The target is a thioredoxin-like fold domain-containing protein from a Dehalococcoidia bacterium. The site examined here spans strands, neighbouring loops and part of a helix, and mixes hydrophobic side chains with glutamates.

Target sequence: MAQRELYLYVVDGCETCQRARARLESCKTIAARGTLVVRSLSEPSTKRPAALVGVPSVMLEGEIIAMGTPDCCAVGALLAAMDRE

The binder is a 125-residue nanobody, numbered sequentially rather than by an antibody scheme.

Starting sequence: QVQLVESGGGSVQAGGSLRLSCVASGDTSSIHNMGWFRQAPGKEREGVAALIVSGGSTYYADSVKGRFTVSLDNAKNTVYLQMNSLKPEDTALYYCAALVFRPRASSGRRFRRYWGQGTQVTVSA

Predicted starting complex, target first:
């Protein structure tokens, strides 16, 4: 079973980030196709993605594909499209 | 391939307004999101605003929220950045960017980001 890594970029103390994390961690359509990995920009070792506009943001295959509090279904549909054919 | 051409940059005094345009051409039907980035001398490039083409959701950096508006005219394949209440800190080279998503691309390069050449915005005190 192929598993894609989705990175959720956050900062410490960000309430919107915590809500986005909770929503995405509970998303069955994402869990079926990938693994959510949380990255905090508050940690010195975390490299800031070049395409970042703000937090929270979701990165897939090195690109920012969602921002704010993304819709679980929209992210899941994107992953499903990658699995077709 | 997608080509992006920015325009609308210039010089303005603090408090003024400018409207940037970015015309996309080529295979524009596969664009997933478009956005604006900027880079001032001696600073890292930063995201300014982004728009998800499907549904039209928009996102802004905290430093520009409430002052800048990103919008898309699908008929013209053009994304705009309306910049109001400009500050000297907004001085930078502004780039348009587009993220293309092609789910059937082989090798895992399903995403490709294209950049324009940039347009200069200068805000005098």
């Amino acid at each position: 079973m192929a598993q894609r890594e989705l990175y959720l970029y956050v900062v410490d103390g960000c309430e919107t980030c915590q809500r986005a994390r909770a929503r995405l961690e509970s998303c069955k359509t994402i869990a079926a196709r990938g693994t959510l990995v949380v990255r905090s920009l508050s940690e010195p070792s975390t490299k800031r993605p070049a395409a970042l506009v703000g937090v929270p943001s979701v990165m897939l295959e090195g690109e920012i594909i969602a921002m704010g509090t993304p819709d679980c279904c929209a992210v899941g549909a994107l992953l499903a499209a990658m699995d077709r054919e | 391939q997608v080509q992006l051409v920015e325009s609308g940059g210039g010089s303005v005094q603090a408090g003024g307004s400018l409207r940037l345009s970015c015309v996309a051409s080529g295979d524009t039907s596969s664009i997933h999101n478009m956005g604006w980035f900027r880079q001032a001398p001696g600073k890292e490039r930063e995201g300014v605003a982004a728009l998800i083409v499907s549904g039209g959701s928009t996102y802004y950096a905290d430093s520009v929220k409430g002052r800048f508006t990103v919008s898309l005219d699908n008929a013209k394949n053009t994304v705009y950045l309306q910049m109001n209440s400009l500050k000297p800190e907004d001085t930078a080279l502004y780039y348009c960017a587009a993220l293309v998503f092609r789910p059937r691309a082989s090798s895992g390069r399903r995403f490709r980001r294209y950049w324009g050449q940039g347009t200069q915005v200068t805000v005098s005190a």

Nothing here is measured: all structures and binding effects are computational predictions. Each variant is built on the running best, initially the starting design, and compared with it. Substitutions are always in the binder.

We begin with Tyr59Met/Pro103Phe. In CDR2, Tyr59 hydrogen-bonds to the backbone of target Met67 and lies against Met67 and Gly68, while Pro103 in CDR3 touches target Ala81. For this variant, predicted affinity rises, making it the running best. Met59 trades the hydrogen bond for contact along the target loop from Val53 to Pro56 and still reaches Met67; Phe103 stays on Ala81. A flexible, nonpolar methionine plausibly suits this hydrophobic loop, though the two substitutions are not tested separately.

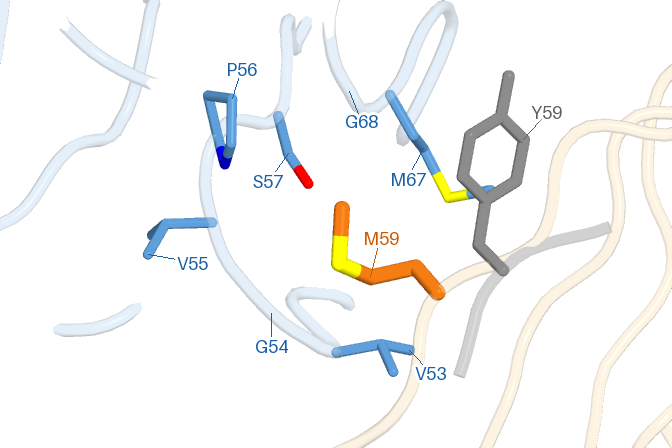
Tyr59Met beside target Val53 to Ser57, Met67 and Gly68, with the old side chain gray, the new one orange and target residues blue. Each close-up shows one of several predicted models, with close polar atoms joined by dashes; a bond that most other predictions lack is treated as absent in the text.

Arg113Leu replaces a CDR3 arginine that forms a salt bridge with target Glu63. The model suggests that this variant binds much less strongly than the running best. No reliable bound arrangement emerges. Leucine offers a carboxylate neither charge nor hydrogen bonds, so the lost pairing is the likely cause.

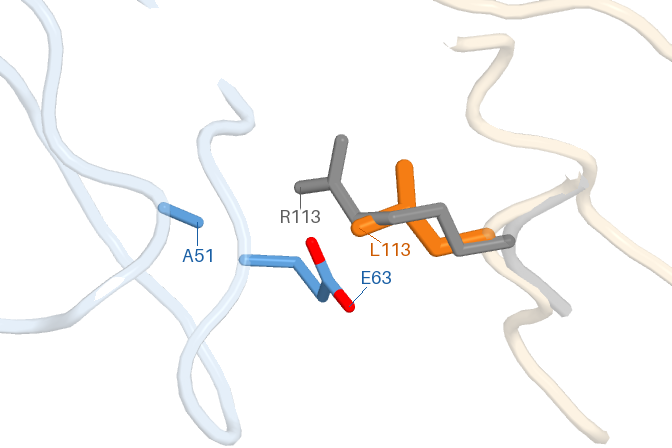
Arg113Leu laid onto the earlier design's pose, near target Ala51 and Glu63.

Ile52Arg/Arg113Thr changes the same arginine along with CDR2's Ile52, which rests on target Met67. Together they produce far looser predicted binding, and again the nanobody cannot be placed with confidence. Threonine cannot form the salt bridge, and a charge beside Met67 may add to the cost.

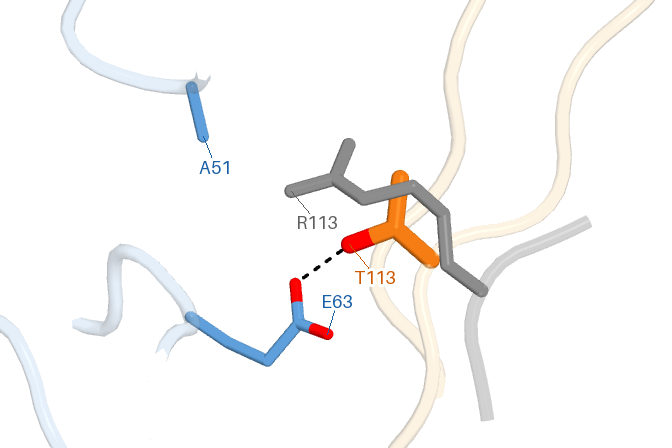
Arg113Thr near target Ala51 and Glu63.

Asn33Asp alters a CDR1 residue that hydrogen-bonds to the backbone of target Ile64. In silico, affinity declines relative to the running best. Asp33 only grazes Ile64. Aspartate has asparagine's shape but cannot donate a hydrogen bond, and its charge is probably unwelcome on this acidic face.

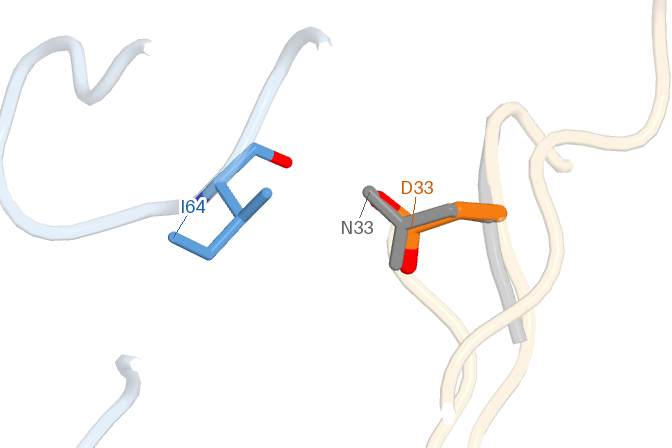
Asn33Asp beside target Ile64.

Phe103Val shrinks the side chain resting on target Ala81. With it in place, predicted binding stays level. Valine still touches Ala81, and binder Phe111 picks up target Leu78, so the aromatic ring appears dispensable.

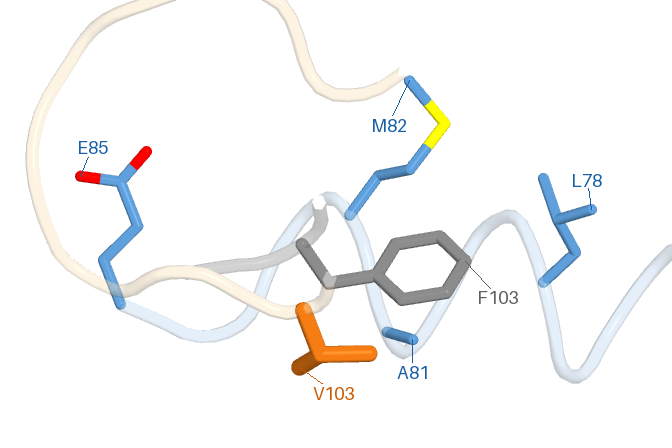
Phe103Val with target Leu78, Ala81, Met82 and Glu85.

Arg110Glu/Arg113Asn changes two CDR3 arginines: Arg110 lies against target Met82, near the like-charged target Arg4, and Arg113 pairs with Glu63. Computed affinity falls sharply. Glu110 finds no lasting partner and Asn113 hydrogen-bonds to Glu63. Binder Arg109 gains a salt bridge to target Glu61, but several packing contacts disappear. A neutral hydrogen bond may be a poor replacement for the charge pair, although the added acid could also be responsible.

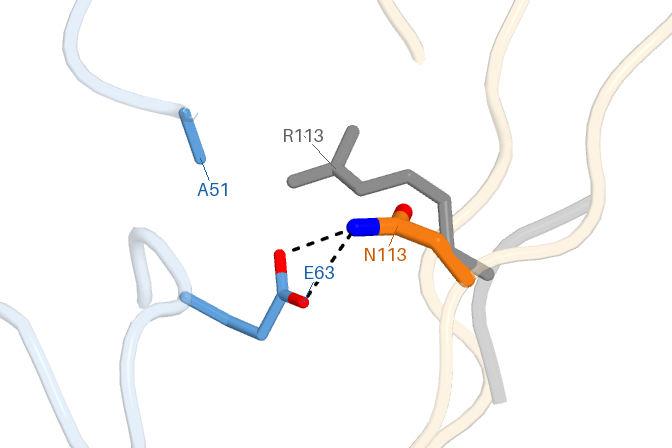
Arg113Asn near target Ala51 and Glu63.

Phe103Leu puts another aliphatic residue where the ring meets target Ala81. This variant is predicted to bind about as strongly as the running best. Leucine only brushes target Ala81 and Glu85, which suggests that close packing here contributes little.

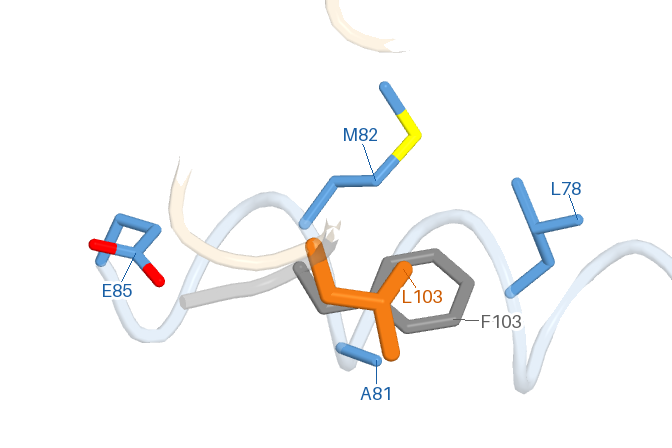
Phe103Leu with target Leu78, Ala81, Met82 and Glu85.

Ile52Gly/Ala105His removes a side chain touching target Met67 and enlarges a CDR3 residue whose backbone hydrogen-bonds to target Glu85. The pair produces equivalent modelled binding. Both new residues make only marginal contact, but binder Ser57 gains a hydrogen bond to the Met67 backbone, the backbone of binder Arg110 bonds to target Glu61, and Phe111 reaches target Leu78. These gains may offset the losses.

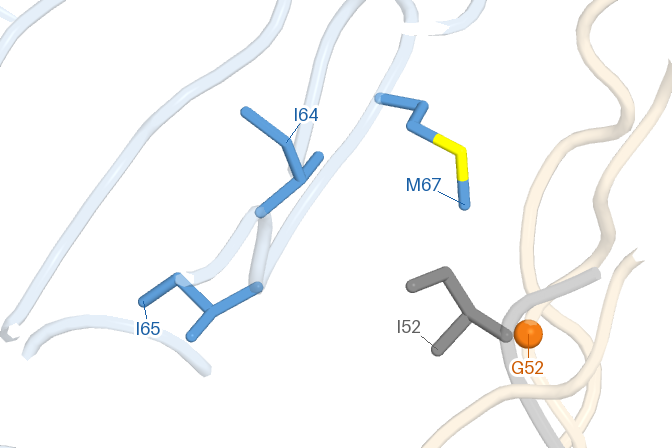
Ile52Gly with target Ile64, Ile65 and Met67.

Arg110Asn changes only the arginine near target Met82 and Arg4. In silico, affinity is on par with the running best. Asn110 holds no persistent contact, so lost packing and relieved repulsion may cancel. Evidently this charge is dispensable in the model, which points to Arg113 as the more important arginine.

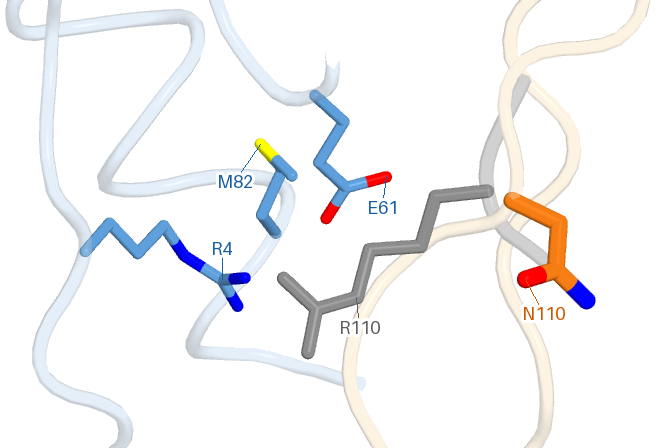
Arg110Asn with target Arg4, Glu61 and Met82.

Asn33Phe/Leu51Met replaces the hydrogen-bond partner of target Ile64 and a CDR2 leucine that skims target Met67. With both in place, predicted binding stays level. Phe33 lies against Ile64, Met51 remains peripheral, and binder Phe111 loses target Leu60. Hydrophobic contact may stand in for the hydrogen bond at position 33.

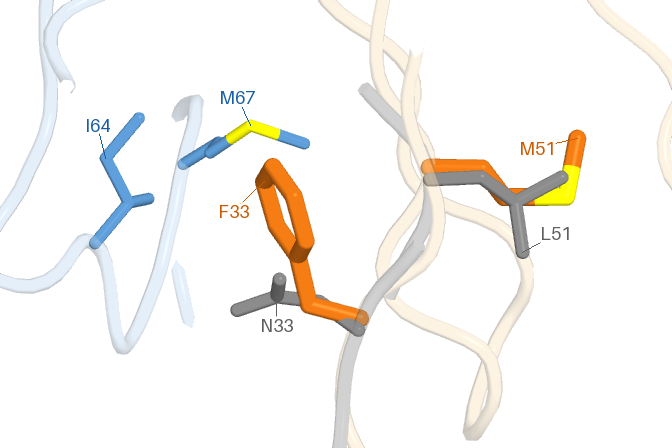
Asn33Phe/Leu51Met beside target Ile64 and Met67.

Asn33Thr offers the backbone of target Ile64 a hydroxyl instead of an amide. For this variant, predicted affinity falls. Threonine keeps the hydrogen bond, so the contacts do not explain the decline.

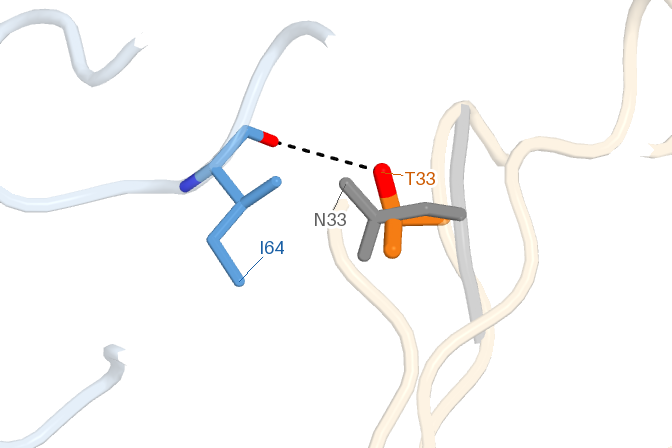
Asn33Thr beside target Ile64.

Phe103Ile/Phe111Arg changes two CDR3 rings, the first on target Ala81 and the second against target Leu60 and Met82. This variant appears, in the model, to bind less strongly than the running best. Ile103 shifts to target Glu85, while Arg111 forms a salt bridge with target Glu61 and abandons the hydrophobic contacts. Since position 103 tolerates valine and leucine, losing the Phe111 ring is the likelier cause.

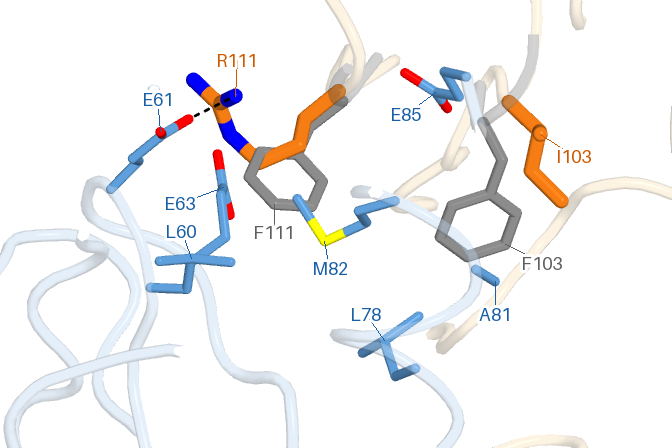
Phe103Ile/Phe111Arg with target Leu60, Glu61, Glu63, Leu78, Ala81, Met82 and Glu85.

Leu99Val shortens a CDR3 side chain lying against target Glu63. It produces tighter predicted binding and becomes the running best. Valine keeps that contact, and further along the loop binder Arg109 and Arg110 both gain hydrogen bonds with target Glu61. The smaller residue may let CDR3 settle closer to the target.

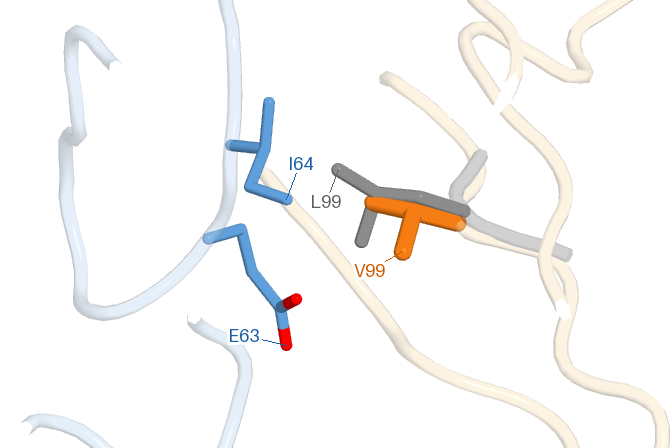
Leu99Val beside target Glu63 and Ile64.

Ser30Arg/His32Tyr changes CDR1, where Ser30 has no consistent target contact and His32 touches target Ile65. In silico, affinity improves, and both substitutions are carried forward. Arg30 forms a salt bridge with target Glu85. Tyr32 hydrogen-bonds to the Ile65 backbone and rests on both Ile65 and target Leu78, while binder Phe103 and Arg110 also engage Glu85. Charge pairing and a larger ring with a polar tip could each help, and their shares are unknown.

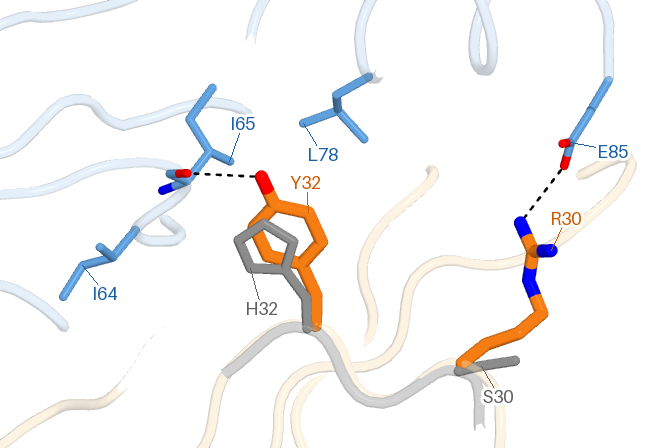
Ser30Arg/His32Tyr with target Ile64, Ile65, Leu78 and Glu85.

Gly108Asn/Arg109Gln alters the CDR3 stretch facing target Glu61, which Gly108 hardly touches and Arg109 both lies against and hydrogen-bonds through the target backbone. With these in place, predicted binding falls. Neither new residue does more than brush Glu61, and binder Arg30, Phe103 and Arg110 lose their contacts with target Glu85. Removing the arginine or the flexible glycine may shift the whole loop.

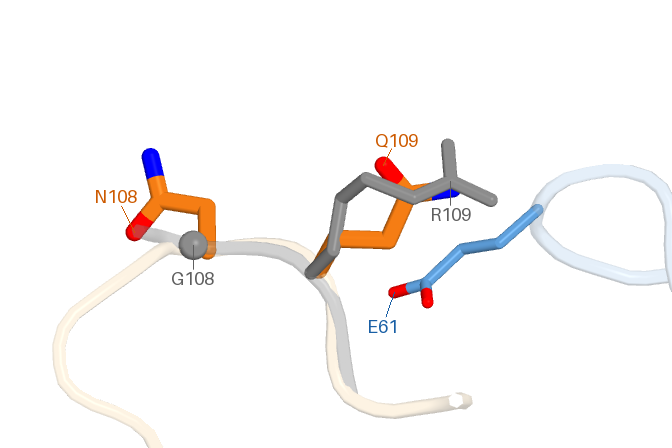
Gly108Asn/Arg109Gln beside target Glu61.

Ser57Trp/Phe111His changes a CDR2 serine at the fringe of target Met67 and the ring that now contacts target Leu60, Glu61, Glu63, Ile65 and Leu78. Computed affinity drops steeply. Trp57 spreads over target Met67, Gly68 and Thr69. His111 hydrogen-bonds to Glu61 but leaves all three hydrophobic partners, and the Arg30 salt bridge disappears. As with arginine at 111, polar contacts seem unable to replace the phenyl ring, though the bulky tryptophan may share the blame.

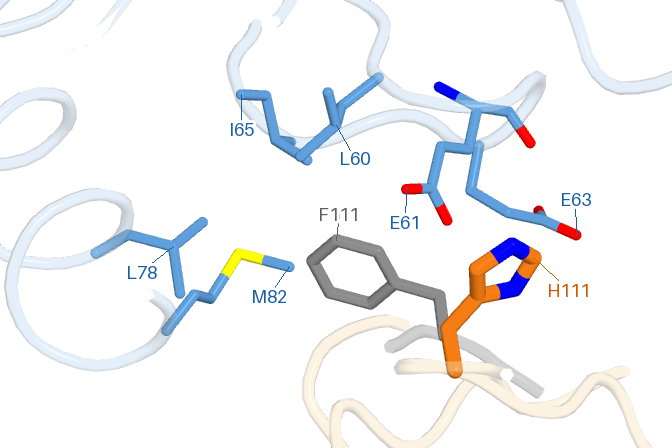
Phe111His with target Leu60, Glu61, Glu63, Ile65, Leu78 and Met82.

Tyr32Phe/Ile52Phe changes the tyrosine that touches target Ile65 and Leu78 and bonds to the Ile65 backbone, plus the isoleucine now against target Ile64, Ile65 and Met67. This variant is predicted to bind far less strongly than the running best. Phe32 keeps the packing but loses the hydrogen bond, Phe52 adds target Ala66, and binder Arg30 and Ala50 lose Glu85 and Met67, respectively. The missing hydroxyl, crowding at position 52, or both could be responsible.

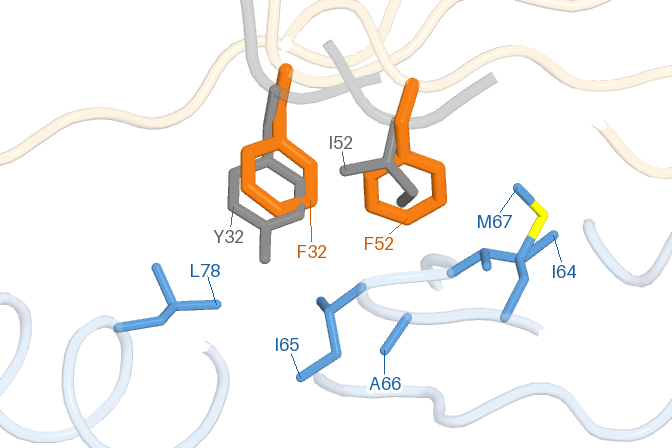
Tyr32Phe/Ile52Phe with target Ile64 to Met67 and Leu78.

Ala50Leu enlarges a CDR2 residue touching target Val53 and Met67. It produces equivalent modelled binding, so the running best is unchanged. Leucine exchanges Val53 for target Ile64, and binder Arg104 gains hydrogen bonds to the backbone of target Asp83 and Glu85. The site seems to accommodate the extra bulk without rewarding it.

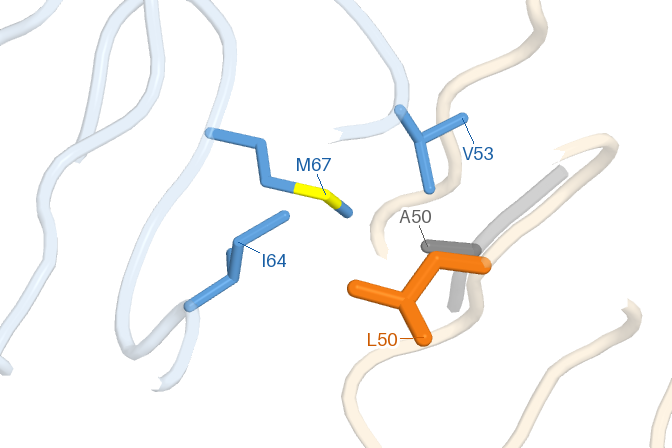
Ala50Leu with target Val53, Ile64 and Met67.

The best design overall is Ser30Arg/His32Tyr/Tyr59Met/Leu99Val/Pro103Phe. It is predicted to bind far better than the starting nanobody, with a confidently modelled interface.

Final sequence: QVQLVESGGGSVQAGGSLRLSCVASGDTSRIYNMGWFRQAPGKEREGVAALIVSGGSTMYADSVKGRFTVSLDNAKNTVYLQMNSLKPEDTALYYCAAVVFRFRASSGRRFRRYWGQGTQVTVSA

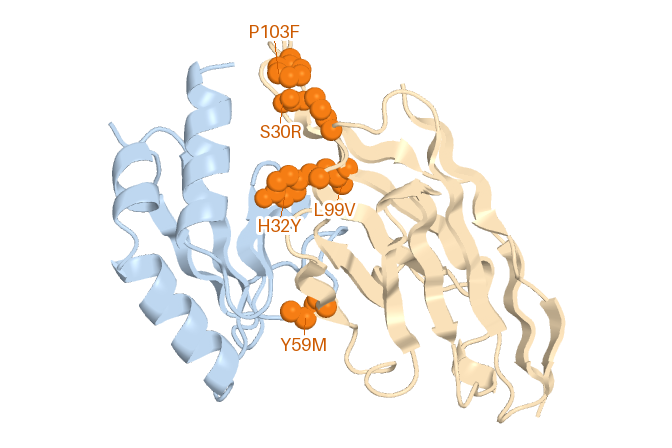
The whole final complex, with the target pale blue, the binder pale orange and side chains that differ from the start as orange spheres.

Against this target, the predictions favor a binder that covers the hydrophobic surface and meets the glutamates with arginines. The clearest requirement is Arg113 opposite target Glu63, since every variant without it fares far worse. Phe111 covers target Leu60, Ile65 and Leu78, beside binder Phe101 on Leu78, Ala81 and Met82. Asn33 and the compact Val99 are each favored by single substitutions at their positions. Evidence from paired changes supports Met59 along the target's Val53 to Pro56 loop, Tyr32 at Ile65, Arg30 at Glu85, and Gly108 with Arg109 at Glu61.

Binder positions 50, 103 and 110 tolerate the single changes tried. The predictions argue against aspartate or threonine at 33, and more tentatively against polar residues at 111 and large or charged ones at 52. Above all, they disfavor giving up the Arg113 salt bridge or the Phe111 ring, even when new contacts appear in return.